A nanobody against a bacterial cyclic nucleotide-binding domain

The surface this nanobody covers is a patch of strands, loops and neighbouring helices on a bacterial cyclic nucleotide-binding domain-containing protein. All structures here are computer models, and each effect on binding is predicted from them, not measured.

Target sequence: DDKVAFLSAHPIFREIDRDALTQLCQYAKTRKFRKGAVVFSKGDPGDRLLLVMSGTVKIGVSAASGRSTIFNLVAAGALFGEIAFLDGSARTADAVANTACEILTFDKRDFLPFMQSQPVLLMKFIELLCQRLRWV

Starting nanobody: QVQLVESGGGLVQAGGSLRLSCAASGYKIEDYTNGWYRQAPGKERELVAGIIGFLKRPYYADSVKGRFTISRDNAKNTVYLQMNSLKPEDTAVYYCAAIDIFVGRNFYWGQGTQVTVSS

Co-folded model of the target and the binder:
């Protein structure tokens, strides 16, 4: 299974037992986006965690006037959408496919109980958040 | 620390080929997503090709798919871009880039190498 192979090698997920990853992948959905397609919009519910399998995604914020102001790039392999997902808030930015993308999505209802059952995954998320905070 | 050095750019006739190299140091390329980006004068930097370090899974911009091939040699810690069937619109400065897969936020960039495709 392409999803299981991807996760079993991924730095965040690779220490999780393969049987557990196989179960997680049954809940995961692969979405394909064309260049320019909206992945999510500012204000949307933060009910999914996203992992780029191929391509790149632009993260930006549009002003009320319609002007875009802040852009970040998310490369293949990277997890994104984690803040709204973890703290229950609405999306704080737009995510738009910068290229044709294949993105693996996990619904919060499936992923959060899985994460709670896997202490190693919880620790990896804490490590991730800490490392991302060092750049603020 | 992390350093990326591009080479292999130059002037080439339309329809020709070039092979770009990116020698990486300060990290193992299998732990990073590595890519090639390009920027023409007056245009935004855009993705050309990328490859996920741990799975050797390449991906391409639509404009180069079928013409360009990204590859790497883990033993030499080097990423390559084979560019075939070059067109004048491929003219740009080409940058090697790397991003740590775990953190997923900070891009490291090379200095760039000029590719010029004449008619």

Residues are numbered sequentially along each chain, with no antibody numbering scheme. Each round makes one mutation in the best design so far and is compared with that design.

1. What does F54W do in the nanobody's CDR2? It is predicted to destabilize the complex. The original phenylalanine rests against target F6, A9, H10 and P11, where a helix runs into a loop. Tryptophan is also aromatic, but the variant cannot be placed reliably on the target. Its larger ring may be too much for this site, and F54 stays.

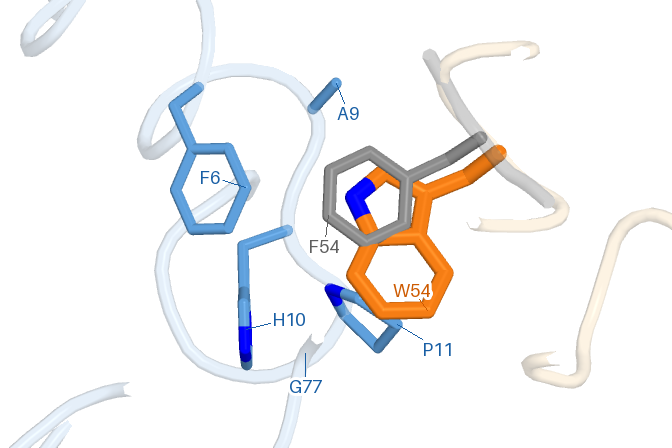
F54W beside target F6, A9, H10 and P11, with the old side chain gray, the new one orange and target residues blue, as in the other close-ups. Throughout, dashed lines are the polar contacts of just the one model drawn; the text counts only contacts that most of the models share.

2. How does R57L, also in CDR2, affect binding? Predicted affinity is much lower. The arginine forms salt bridges with target D2 and E102, which an uncharged leucine cannot do. No dependable model of the new complex emerges, but losing that charge pairing is a likely cause. R57 is retained.

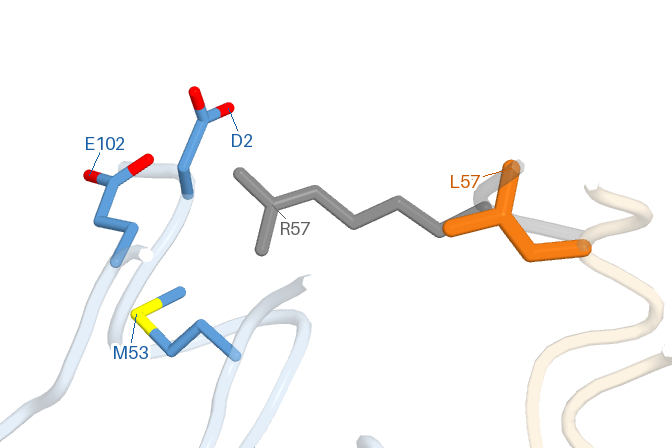
R57L with target D2, M53 and E102.

3. What follows from Y59W in CDR2? Predicted binding is far weaker. The tyrosine lies against target S54, G55 and A76, small residues that let a flat ring approach the backbone. The variant's position on the target is uncertain, so either the added bulk or the missing hydroxyl could be responsible. The design keeps Y59.

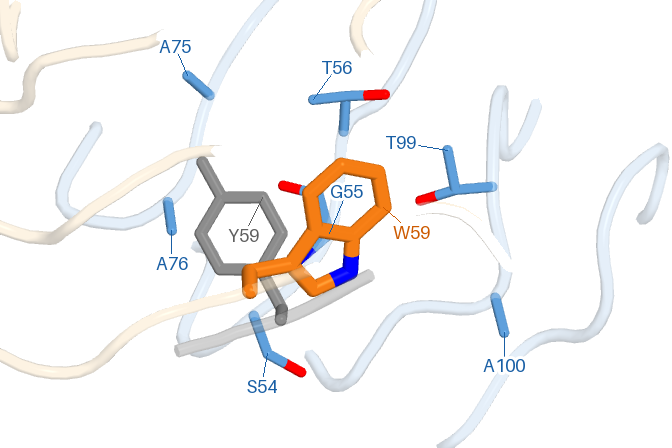
Y59W near target S54, G55 and A76.

4. What if the nanobody carries F54I? This mutation is expected to reduce affinity sharply, and it is dropped. Isoleucine is hydrophobic, but its short, branched shape probably cannot cover target F6, A9, H10 and P11 as the phenylalanine ring does. This remains an inference, since the modelling settles on no clear arrangement.

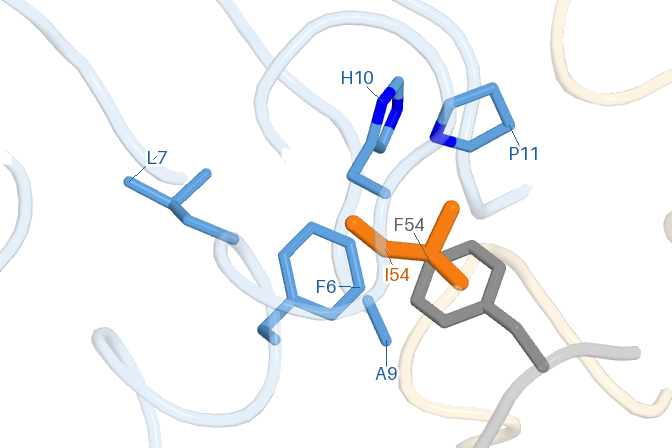
F54I, laid onto the earlier design's pose, with target F6, A9, H10 and P11.

5. How does L55M in CDR2 compare? It is predicted to stabilize the complex. Leucine and methionine both touch target F6, so a change of partner does not explain the gain. The longer, more flexible methionine may simply fit better against the aromatic ring. M55 is carried forward in the best design so far.

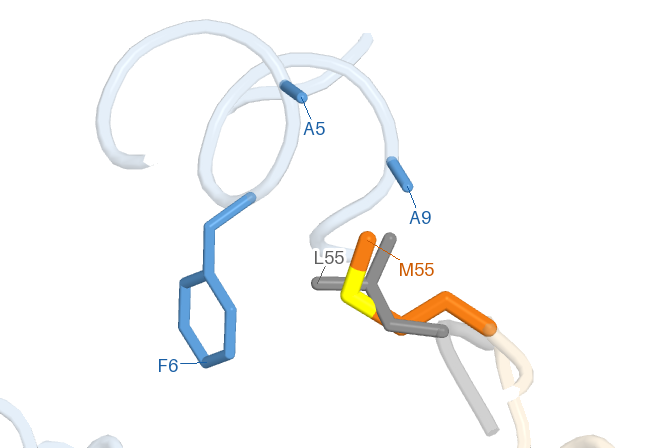
L55M beside target A5, F6 and A9.

6. What is the effect of F54N in the nanobody? Predicted affinity falls steeply. A small polar amide replaces the ring that covers the largely nonpolar patch around target A9 and P11, and no trustworthy pose is found. Asparagine probably offers too little hydrophobic surface here, so F54 remains.

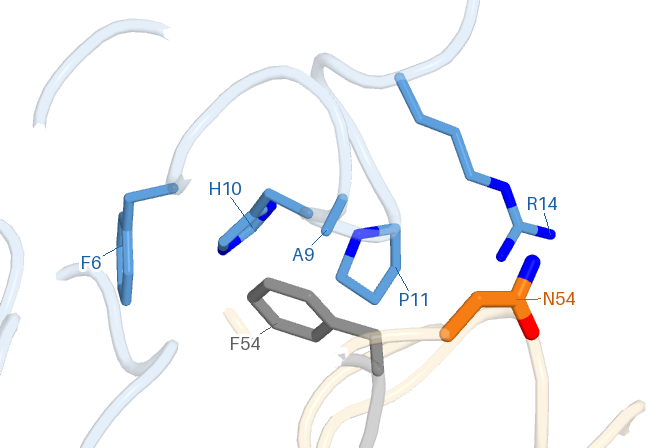
F54N with target F6, A9, H10 and P11.

7. In CDR3, what does F102E bring? Predicted binding is weaker. The phenylalanine reaches across target P11, I12, K124, E127, L128 and Q131, whereas the glutamate keeps only P11. Nanobody T33 and I99 pick up contact with target A75, while I101 loses target H10. Trading a broad nonpolar contact for a negative charge close to target E127 plausibly accounts for the result, and the mutation is discarded.

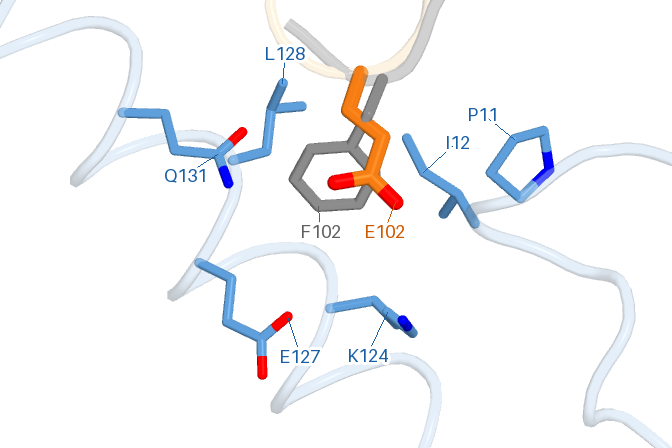
F102E with target P11, I12, K124, E127, L128 and Q131.

8. How does the nanobody fare with F54M? The mutation is predicted to destabilize the complex greatly and is set aside. Methionine offers a flexible nonpolar chain in place of the ring beside target H10 and P11, but the resulting pose is unreliable. With isoleucine and asparagine also costly, and tryptophan less so, the site seems to prefer an aromatic ring of phenylalanine's size.

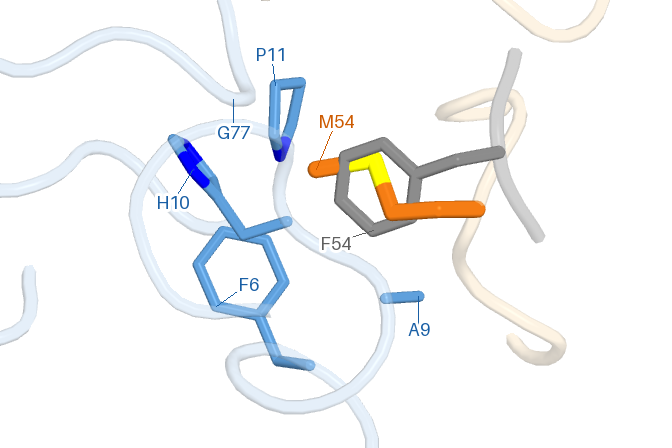
F54M with target F6, A9, H10 and P11.

9. What happens with F107H in CDR3? It is expected to reduce affinity. Phenylalanine sits on target L73 and A75, while histidine holds only L73. Elsewhere, nanobody F54 gains target G77, I99 gains target A75, and I101 loses target H10. A smaller, more polar ring probably suits these hydrophobic strand residues less well, so F107 stays.

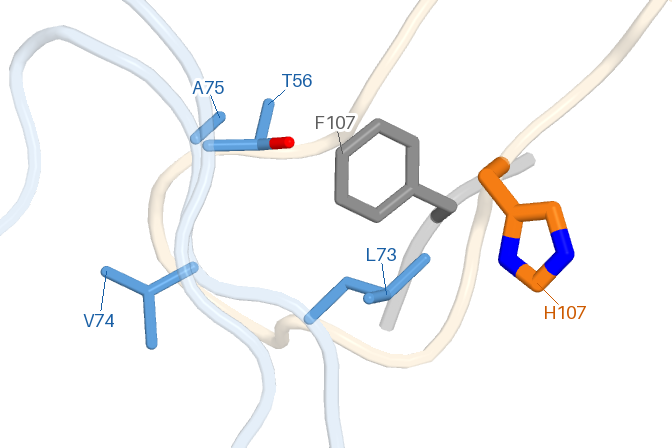
F107H next to target T56, L73, V74 and A75.

10. And what of R105G in CDR3? Predicted affinity is higher. The arginine touches target N72 and R132 and forms a salt bridge with target E82, but it also holds its positive charge near that of R132. Glycine gives up the salt bridge and makes backbone hydrogen bonds with target N72 and L73. Removing the side chain may both relieve repulsion and let the loop lie along the target strand. The wider interface shifts too: nanobody E44 gains a salt bridge with target K35, I52 and F54 reach target G77, F54 leaves target F6, and I101 leaves target H10 and P11. G105 joins M55 in the best design so far.

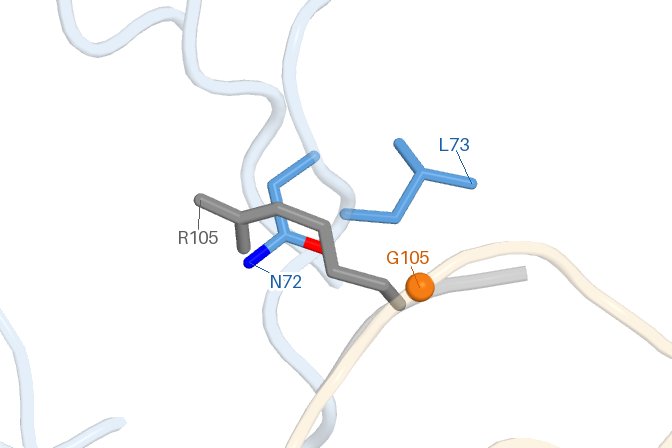
R105G with target N72 and L73, the old binder laid onto the new pose.

11. What does F107Y do to this nanobody? Predicted binding is much weaker. The phenylalanine now lies on target T56 and L73, and tyrosine retains only L73. Nanobody N106 and Y108 gain target W135 and F54 regains target F6, but the salt bridge from E44 to target K35 disappears, as do the contacts of M55 with target A9 and R57 with target M53. As with histidine, a polar group seems unwelcome here, and the hydroxyl may push the binder out of position. F107 is kept.

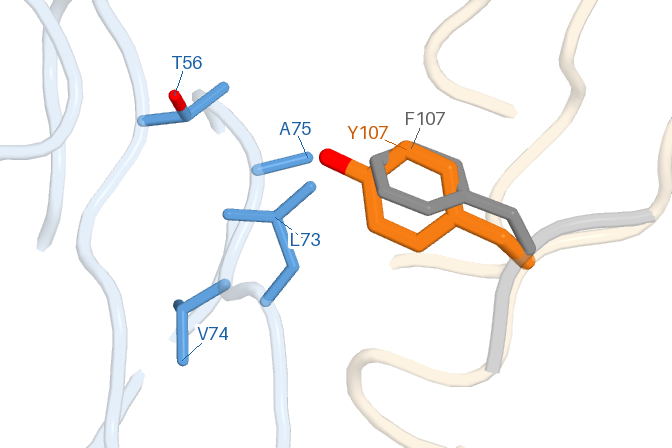
F107Y with target T56, L73, V74 and A75, the old binder laid onto the new pose.

12. How does D100N in CDR3 turn out? It is expected to enhance affinity. Both aspartate and asparagine only graze target A75, so direct contacts do not explain the change. Nanobody V103, however, gains a backbone hydrogen bond to target N72, which suggests that removing the charge may help the loop settle against the strand. N100 becomes part of the best design so far.

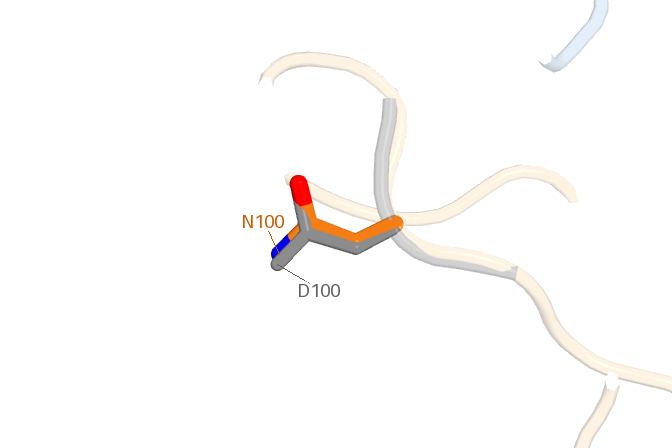
D100N, with no target residue close enough to be drawn.

13. What results from I52T in CDR2? Predicted affinity is lower. Isoleucine spans target F6, A76 and G77, while threonine reaches only A76. Nanobody M55 gains target A5 and F102 gains target I12 and Q131, but I99 and I101 lose target A75 and A78, respectively. The shorter, more polar side chain probably fills the space between helix and strand less fully. I52 is retained.

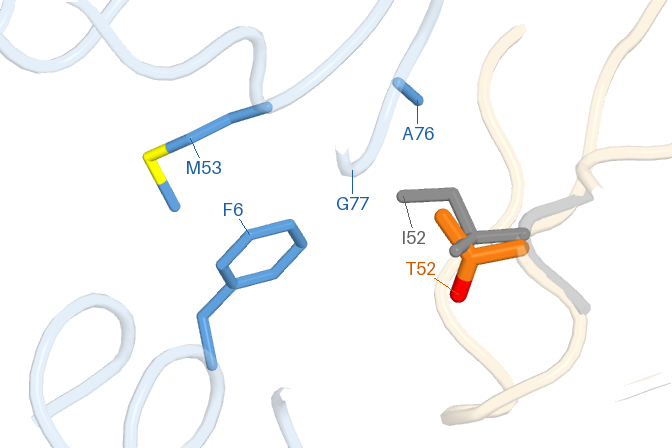
I52T among target F6, M53, A76 and G77.

14. What is the effect of I99W in CDR3? It is predicted to destabilize the complex severely. Isoleucine contacts target L73 and A75, whereas tryptophan lies over V74, A75 and A78. Nanobody F102 and F107 gain contacts, but I52 loses target G77, and R57 loses both its packing against target M53 and its hydrogen bond to that residue's backbone. The bulky ring may shift the binder enough to loosen CDR2, and the mutation is not taken forward.

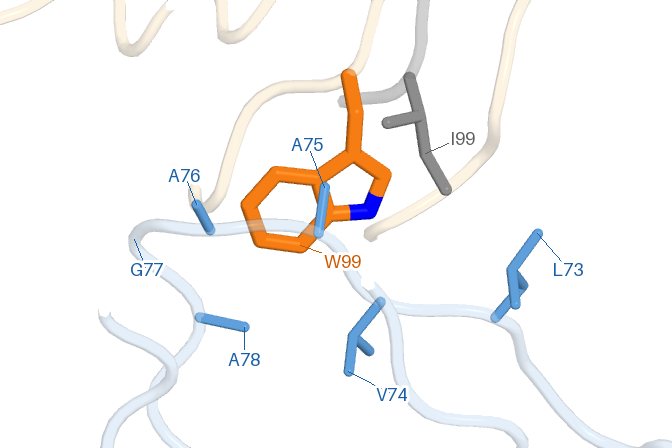
I99W with target L73, V74, A75 and A78.

15. What comes of M55R in CDR2? Predicted binding is far weaker. Methionine by now touches target F6 and A9, and arginine keeps only F6. Although nanobody F102 gains target I12, R57 loses its packing on target F6 and M53, and I101 loses target A78. A charged group seems poorly suited to a helix face that accepts leucine or methionine, and it may disturb the nearby R57. M55 stays.

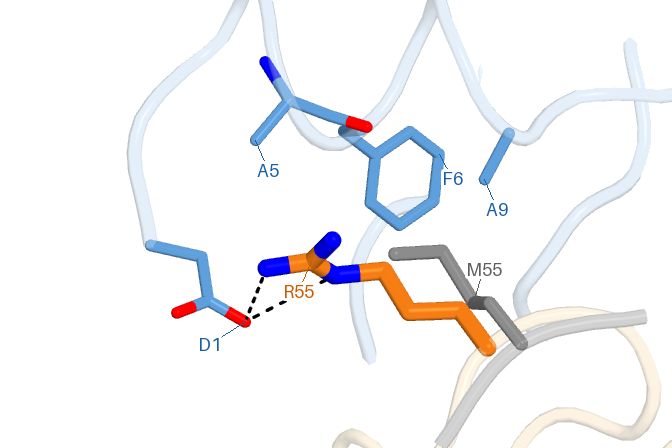
M55R near target D1, A5, F6 and A9.

The best design overall combines L55M, R105G and D100N. Its interface is modelled with confidence, and its predicted binding is much stronger than that of the starting nanobody.

Final nanobody: QVQLVESGGGLVQAGGSLRLSCAASGYKIEDYTNGWYRQAPGKERELVAGIIGFMKRPYYADSVKGRFTISRDNAKNTVYLQMNSLKPEDTAVYYCAAINIFVGGNFYWGQGTQVTVSS

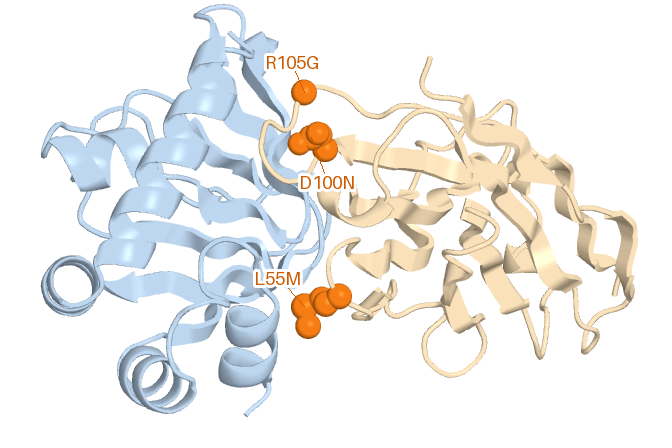
The whole final complex, with the target pale blue, the binder pale orange and the side chains that differ from the start as orange spheres.

What does this target want from a binder? The predictions favor nonpolar cover for the target patch around F6, A9 and P11, supplied by isoleucine at nanobody position 52, phenylalanine at 54 and 102, and methionine at 55. Beside these, they favor arginine at 57 to pair with target D2, and tyrosine at 59 against target S54, G55 and A76.

Along the target strand bearing N72, L73 and A75, the predictions favor isoleucine at nanobody position 99, phenylalanine at 107, and glycine at 105, whose backbone makes hydrogen bonds with the target. Neutral asparagine is preferred to aspartate at 100. The substitutions to avoid, on these predictions, are tryptophan at 54, 59 or 99, non-aromatic residues at 54, loss of the charge at 57, and polar or charged replacements at 52, 55, 102 and 107.